# A nanobody against the tryptophan face of ClpS

A tryptophan on one of the target's strands anchors this site, with a leucine-bearing loop and a helical histidine nearby. The target is the ATP-dependent Clp protease adaptor protein ClpS from Agrococcus, and the binder is a 122-residue nanobody. Every structure and binding call here is predicted, and none is measured.

Target sequence: MSEVEQPSDTWSTVLWDDEVTLQPYVVHVLMHRFGLTRERALELMELAQRDGRAVVAHGAREEQEMHVAGLHGDGLLATLERAAS

Starting nanobody: QVQLQESGGGLVQAGGSLRLSCAASGNTSGILIWGWYRQAPGKEREFVAGINRRGKTSYADSVKGRFTISRDNAKNTVYLQMNSLKPEDTAVYYCAVLALVPGGPLPFYQYWGQGTQVTVSS

The predicted pose of the binder on its target:
Amino acid sequence: MSEVEQPSDTWSTVLWDDEVTLQPYVVHVLMHRFGLTRERALELMELAQRDGRAVVAHGAREEQEMHVAGLHGDGLLATLERAAS
Amino acid sequence: QVQLQESGGGLVQAGGSLRLSCAASGNTSGILIWGWYRQAPGKEREFVAGINRRGKTSYADSVKGRFTISRDNAKNTVYLQMNSLKPEDTAVYYCAVLALVPGGPLPFYQYWGQGTQVTVSS
């Protein structure tokens, strides 16, 4: 951290591993909701499976709140979290 | 429709240990994710640890190797074992769950406990 003592209003959209959701659907949602390449979406989906969760986006709190609500509407498990400093 | 009650907080010296508990009651069959979060004075609430229905755990980097989350499915209870506590771990610790809510405006809802104070003295 070289600029500020605390992160500048940075929040994370966190996707959680889901025992019932098909992998191709998760990849599809990540690609279209977040504009990710297929390769990156697959990587994040696999990270969530391996680690139980993965950060899929970060930025302003209000934007991440909208992403979490959108993921919930898509049937995926997501939470809003403050980004680690 | 889920109620969460934390317990086990208190005052402990640096280097010590505490075990937090969070008992879930109400309509618990829809719970998919159990988590612990904390809020230090003057800070936003932050993620500490989580566990899913398959038992897979996740941790914030600041607590990896020191804290352990676990579940007792029979008791609908999640635990946070906190070892090697530091003054910077001082916070109100909240239990939270992400649950399936049939018939609601959204399919998932996050429920929160009232919190339990953990104070780590130097």

Numbering runs sequentially along each chain and follows no antibody scheme. Mutations are always in the binder, and each trial is compared with the parent, the best design up to that point.

## CDR3 and the target's H72

Q: Binder L98 rests on target L77, binder F108 covers target H72, G75, L76 and L77, and binder Q110 grazes target T79. What does L98Q/F108I/Q110E do?

A: Computed binding goes up, and this becomes the parent. Q98 hydrogen-bonds to target H72 and the backbone of A78. I108 keeps the phenylalanine's contacts and adds a backbone-to-backbone hydrogen bond with H72, while E110 only brushes that histidine. The new bonds plausibly help, but this trial cannot divide the credit.

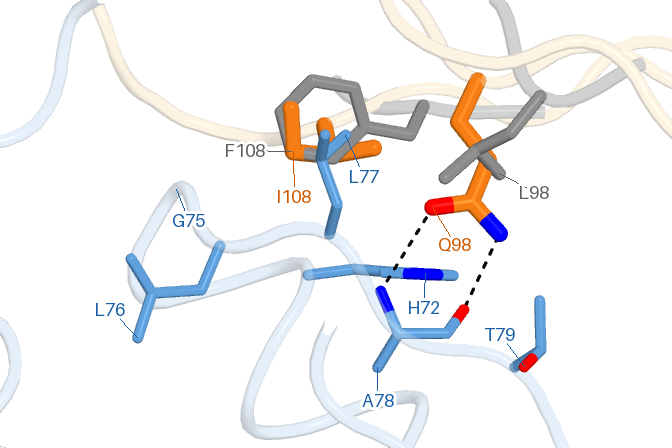
F108I and L98Q near target H72, L77 and A78, with old side chains gray, new ones orange and target residues blue. Here and below, any dashes link polar atoms that lie close in one sampled model; some don't hold up in repeat predictions, and the text doesn't count them.

Q: Binder I108 now lies against target H72 and G75 to L77. How does the reversal I108F fare?

A: It scores far below the parent, and the model cannot place the binder reliably. Alongside Q98 and E110, the ring may be too bulky to allow the close backbone approach to H72.

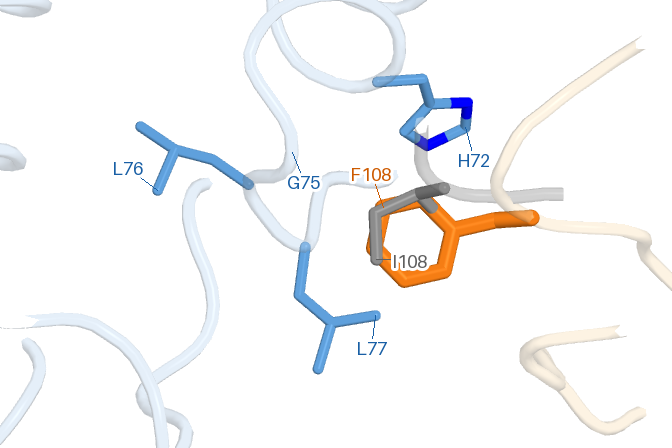
I108F beside target H72, G75, L76 and L77.

## CDR1 and CDR3 around the target's L77

Q: Binder I33 touches target W16 and L77, binder R53 skims target E19, and binder L106 leans on target D74. What follows from I33D/R53K/L106A?

A: The predicted effect is strongly negative, with no dependable pose. A charged aspartate between two hydrophobic residues is a likely cost, though the other mutations may contribute.

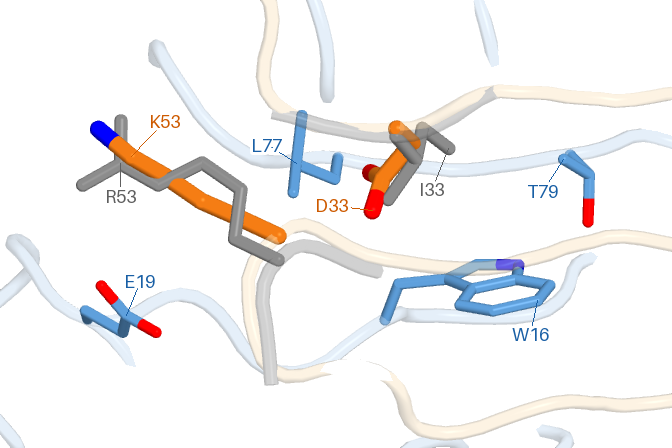
I33D and R53K, laid onto the parent's pose, near target W16, E19 and L77.

Q: What about I33H alone, at the same contact with target W16 and L77?

A: By the model, it is much less likely to bind, and its placement is uncertain. A polar ring probably suits this greasy patch poorly.

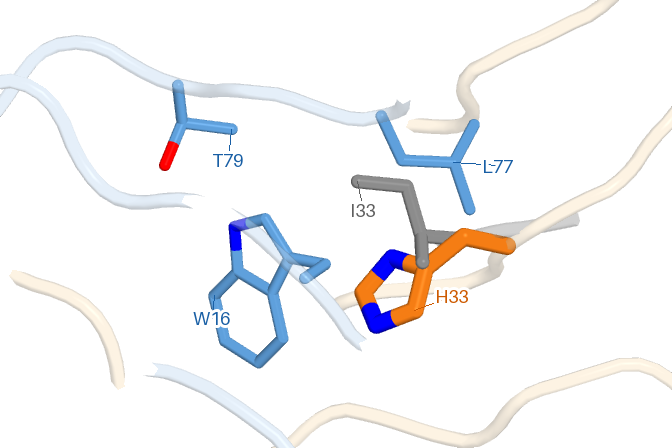
I33H with target W16, L77 and T79.

Q: How does I108L, a swap between isomers, play out against target H72 and G75 to L77?

A: Computed binding drops sharply, and no trustworthy pose emerges. Leucine branches one carbon farther from the backbone than isoleucine, so shape appears to matter as well as hydrophobicity.

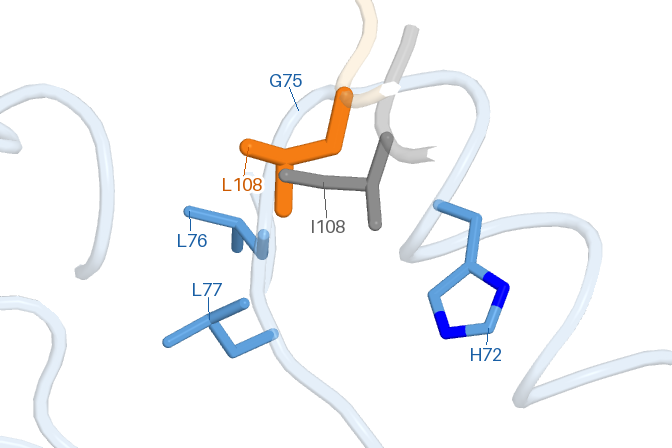
I108L beside target H72, G75, L76 and L77.

Q: And I108Y, at that same spot by target H72?

A: It too scores far below the parent, without a settled binding mode. Like phenylalanine, tyrosine may overfill the space.

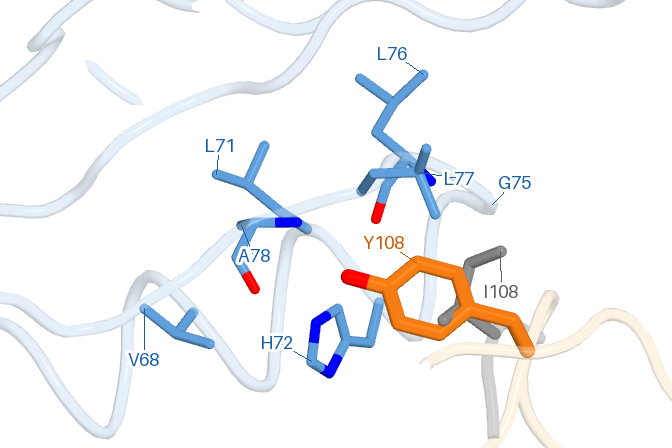
I108Y, laid onto the parent's pose, among target V68, L71, H72 and G75 to A78.

Q: Binder L32 touches target L77, binder I33 touches W16 and L77, and binder S58 meets target W16 and hydrogen-bonds to target R53. What comes of L32W/I33S/S58N?

A: The predicted effect is large and negative, and the model finds no firm placement. Serine would give up the hydrophobic cover that I33 provides, but no single mutation can be blamed.

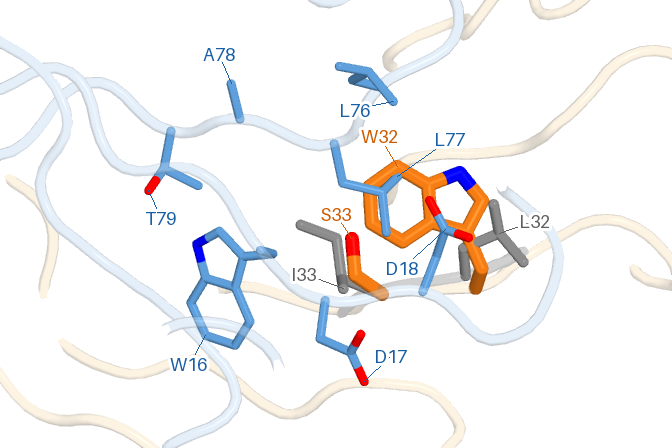
L32W and I33S, laid onto the parent's pose, near target W16, L77 and T79.

## CDR3 and the patch around the target's W16

Q: Binder L100, in CDR3, has no lasting contact with the target. What does L100P do?

A: The design is more likely to bind, by the model, and becomes the parent. P100 makes no lasting contact either, so the contacts do not explain the gain. Proline restricts the backbone and might hold the loop in a useful shape.

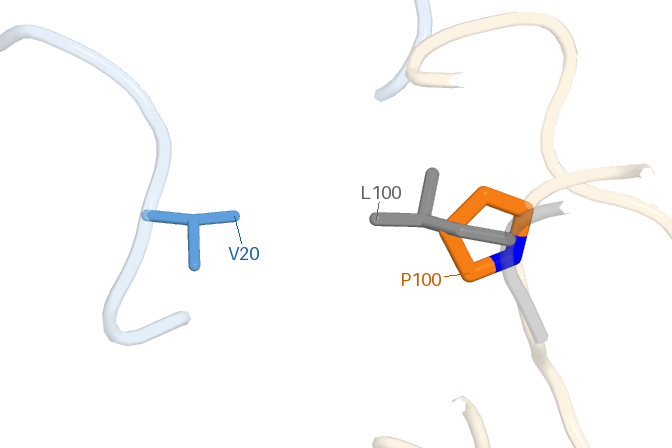
L100P with target V20.

Q: Binder G50, in CDR2, only just reaches target W16. What happens when G50V gives it a side chain?

A: Computed binding falls steeply. V50 does press against W16, as does binder K56, but binder F47 loses that tryptophan, binder E44 loses target W11, and K56 leaves target G52. The added bulk seems to displace neighbouring contacts.

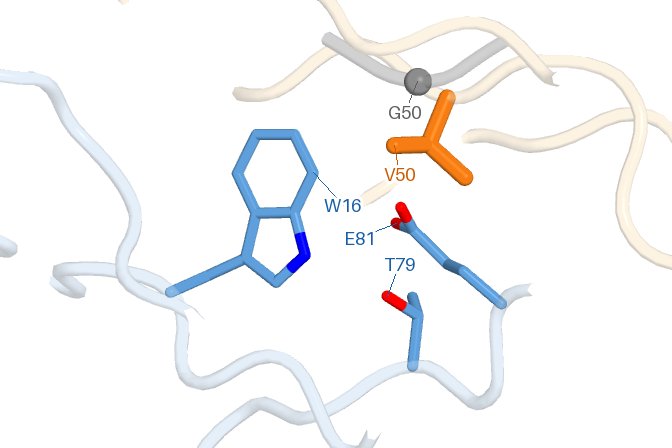
G50V near target W16, T79 and E81.

Q: With P100 in place, binder I108 still meets target H72 and G75 to L77. How does I108F do in this setting?

A: Again it scores far below the parent, with no reliable pose. The proline apparently makes no room for the ring.

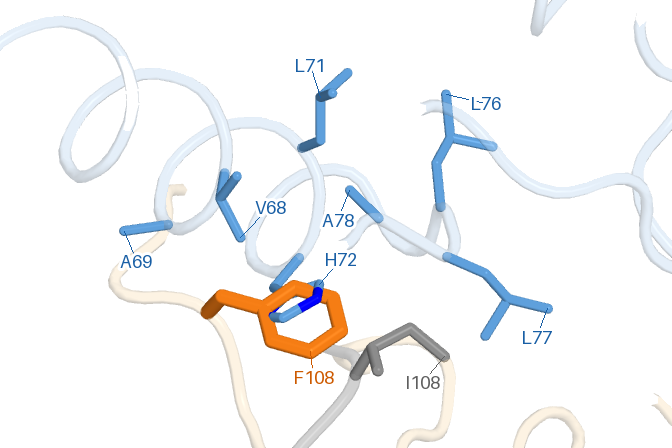
I108F, laid onto the parent's pose, among target V68, L71, H72, L76 and L77.

Q: Binder S58 touches target W16 and R53, hydrogen-bonding to the arginine. What is the effect of S58W?

A: The predicted effect is positive, and the mutation is carried forward. W58 gives up the hydrogen bond but spreads over target W16, G52 and R53. Binder K56 trades its contact with G52 for a hydrogen bond to the backbone of target D51. A broad indole suits both aromatic and arginine neighbours, which probably outweighs the lost bond.

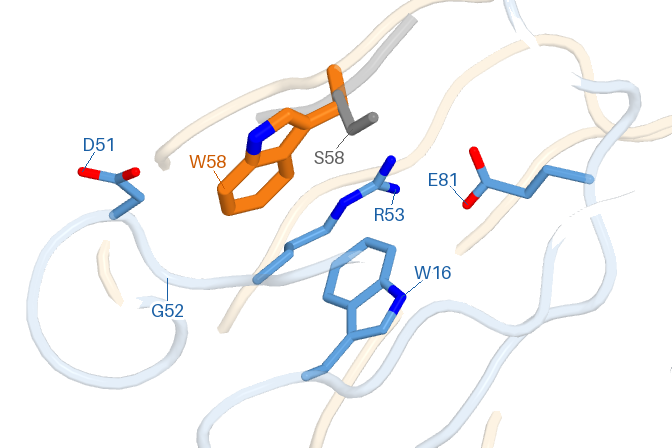
S58W beside target W16, D51, G52 and R53.

Q: Binder I33 also touches target W16, along with L77. What does I33W bring?

A: It scores below the parent. W33 keeps both contacts and reaches target T79, but the surroundings rearrange. Binder N52 leaves W16 for the backbone of target D17, the CDR2 salt bridges switch partners, and binder E46 loses its salt bridge to target R82. The ring may supply the right hydrophobicity with too much bulk.

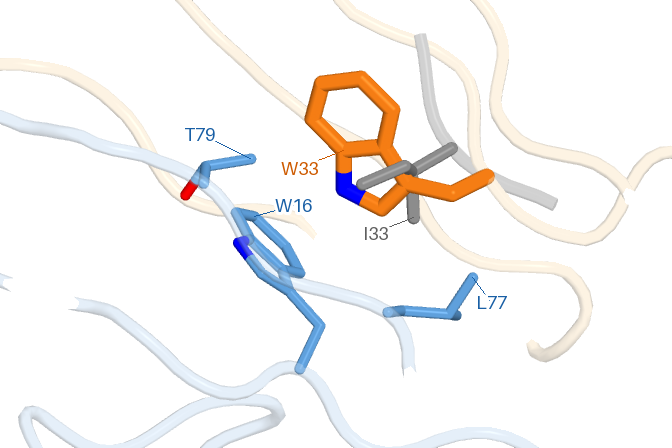
I33W with target W16, L77 and T79.

## The target's H72 region and CDR2

Q: What if I108V trims the side chain that meets target H72 and G75 to L77?

A: Computed binding is about unchanged, and the parent stays. V108 retains the same contacts, including the backbone hydrogen bond. Valine and isoleucine both branch at the beta carbon, which may be the feature this position needs.

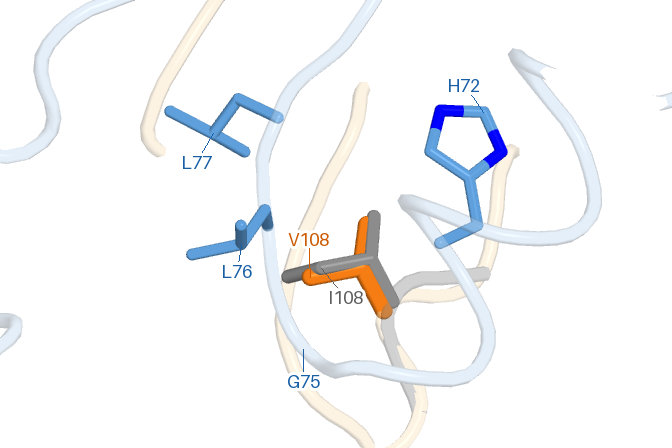
I108V beside target H72, G75, L76 and L77.

Q: Binder W58 covers target W16, G52 and R53, binder Q98 bonds to target H72 and A78, and binder I108 meets H72 and G75 to L77. Where does W58T/Q98L/I108Y lead?

A: By the model, it is far less likely to bind, and the pose shifts. T58 keeps the tryptophan's partners and bonds to the backbone of target D51. However, L98 touches only target T79, Y108 touches only H72, and binder E44 leaves target W11 and R61. Losing the hydrogen bonds around H72 is a plausible cause, though the mutations act together here.

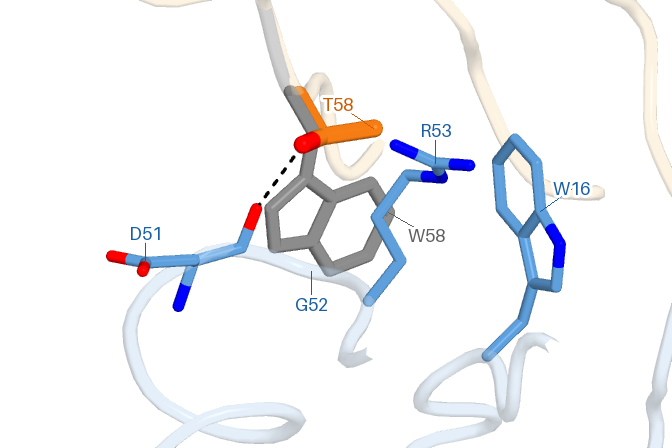
W58T near target W16, D51, G52 and R53, with the parent laid onto the new pose.

Q: The parent now carries both P100 and W58. How does I108L fare at the contact with target H72 and G75 to L77?

A: The predicted effect is again strongly negative, and the pose is unresolved. Set beside the valine result, this supports a need for beta branching.

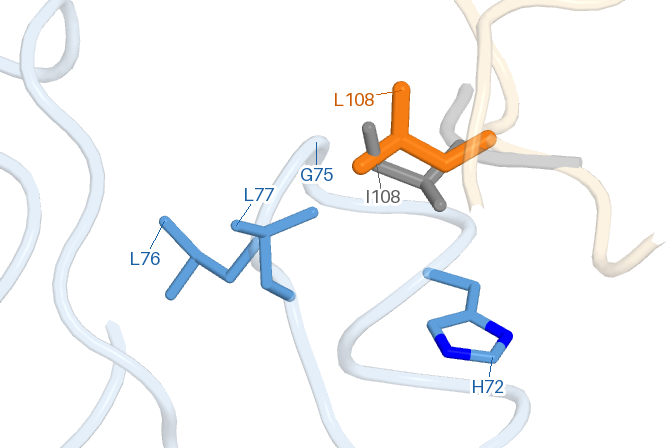
I108L with target H72 and G75 to L77.

Q: Binder Q98 hydrogen-bonds to target H72 and the backbone of A78. What does Q98L do by itself?

A: Computed binding goes down by a wide margin. L98 settles against target L77 and cannot make either bond. Farther away, binder E44 and R45 lose contacts with target R61, and binder E46 loses its salt bridge to target R82. The glutamine's amide probably helps seat the whole binder.

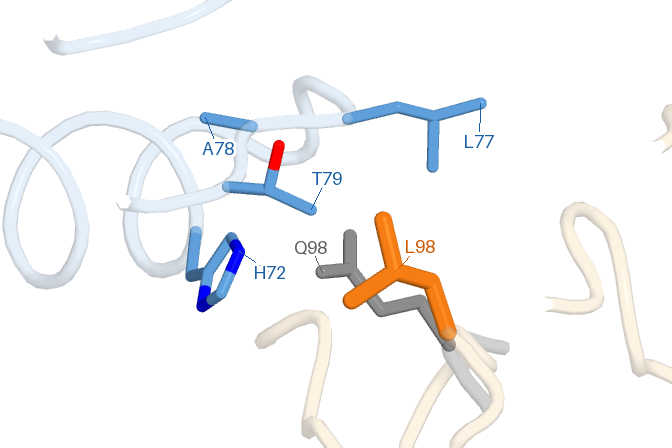
Q98L near target H72, L77, A78 and T79.

Q: What does G50H do where the binder's glycine lightly touches target W16?

A: It scores far below the parent. H50 lies against W16 and binder W58 gains a bond to the backbone of target D51, but the same framework contacts with target R61 and R82 are lost. As with valine, a side chain here seems to push the binder out of position.

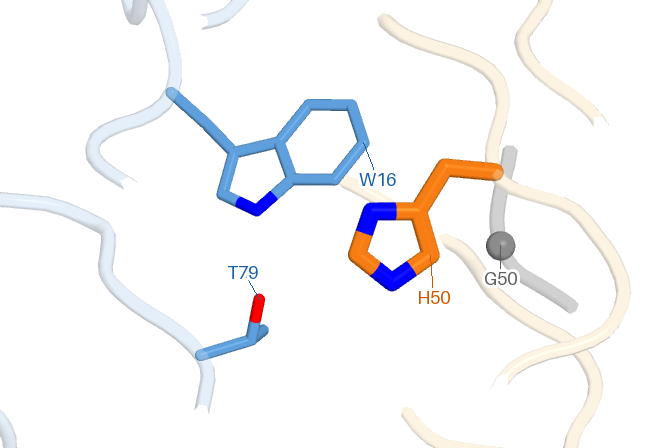
G50H beside target W16 and T79.

## The whole interface

The best design carries S58W/L98Q/L100P/F108I/Q110E. It scores far above the start, and its predicted interface is confident.

Final nanobody: QVQLQESGGGLVQAGGSLRLSCAASGNTSGILIWGWYRQAPGKEREFVAGINRRGKTWYADSVKGRFTISRDNAKNTVYLQMNSLKPEDTAVYYCAVQAPVPGGPLPIYEYWGQGTQVTVSS

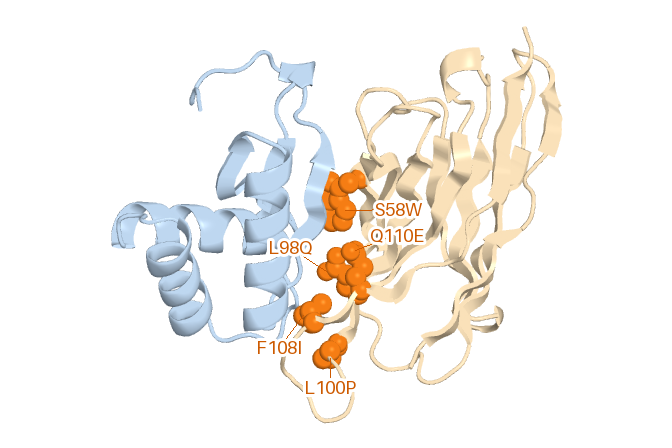
The final complex, with the target pale blue, the binder pale orange and side chains that differ from the start as orange spheres.

Around target H72, the predictions favor glutamine at binder position 98, bonding to the histidine and the backbone of A78. Position 108 does best with isoleucine or valine, whose backbone bonds to H72 while the side chain meets the G75 to L77 loop. Proline at position 100 is favored without steady target contact, and the value of E110 is untested on its own.

Around target W16, they favor isoleucine at binder position 33, tryptophan at 58 and glycine at 50. The best model also keeps salt bridges from binder E44, E46 and R54 to target R61, R82 and E19, respectively, though no trial mutates those residues.

The changes predicted to weaken binding, and so to avoid, are leucine at 98, leucine or an aromatic ring at 108, histidine or tryptophan at 33, and added bulk at 50.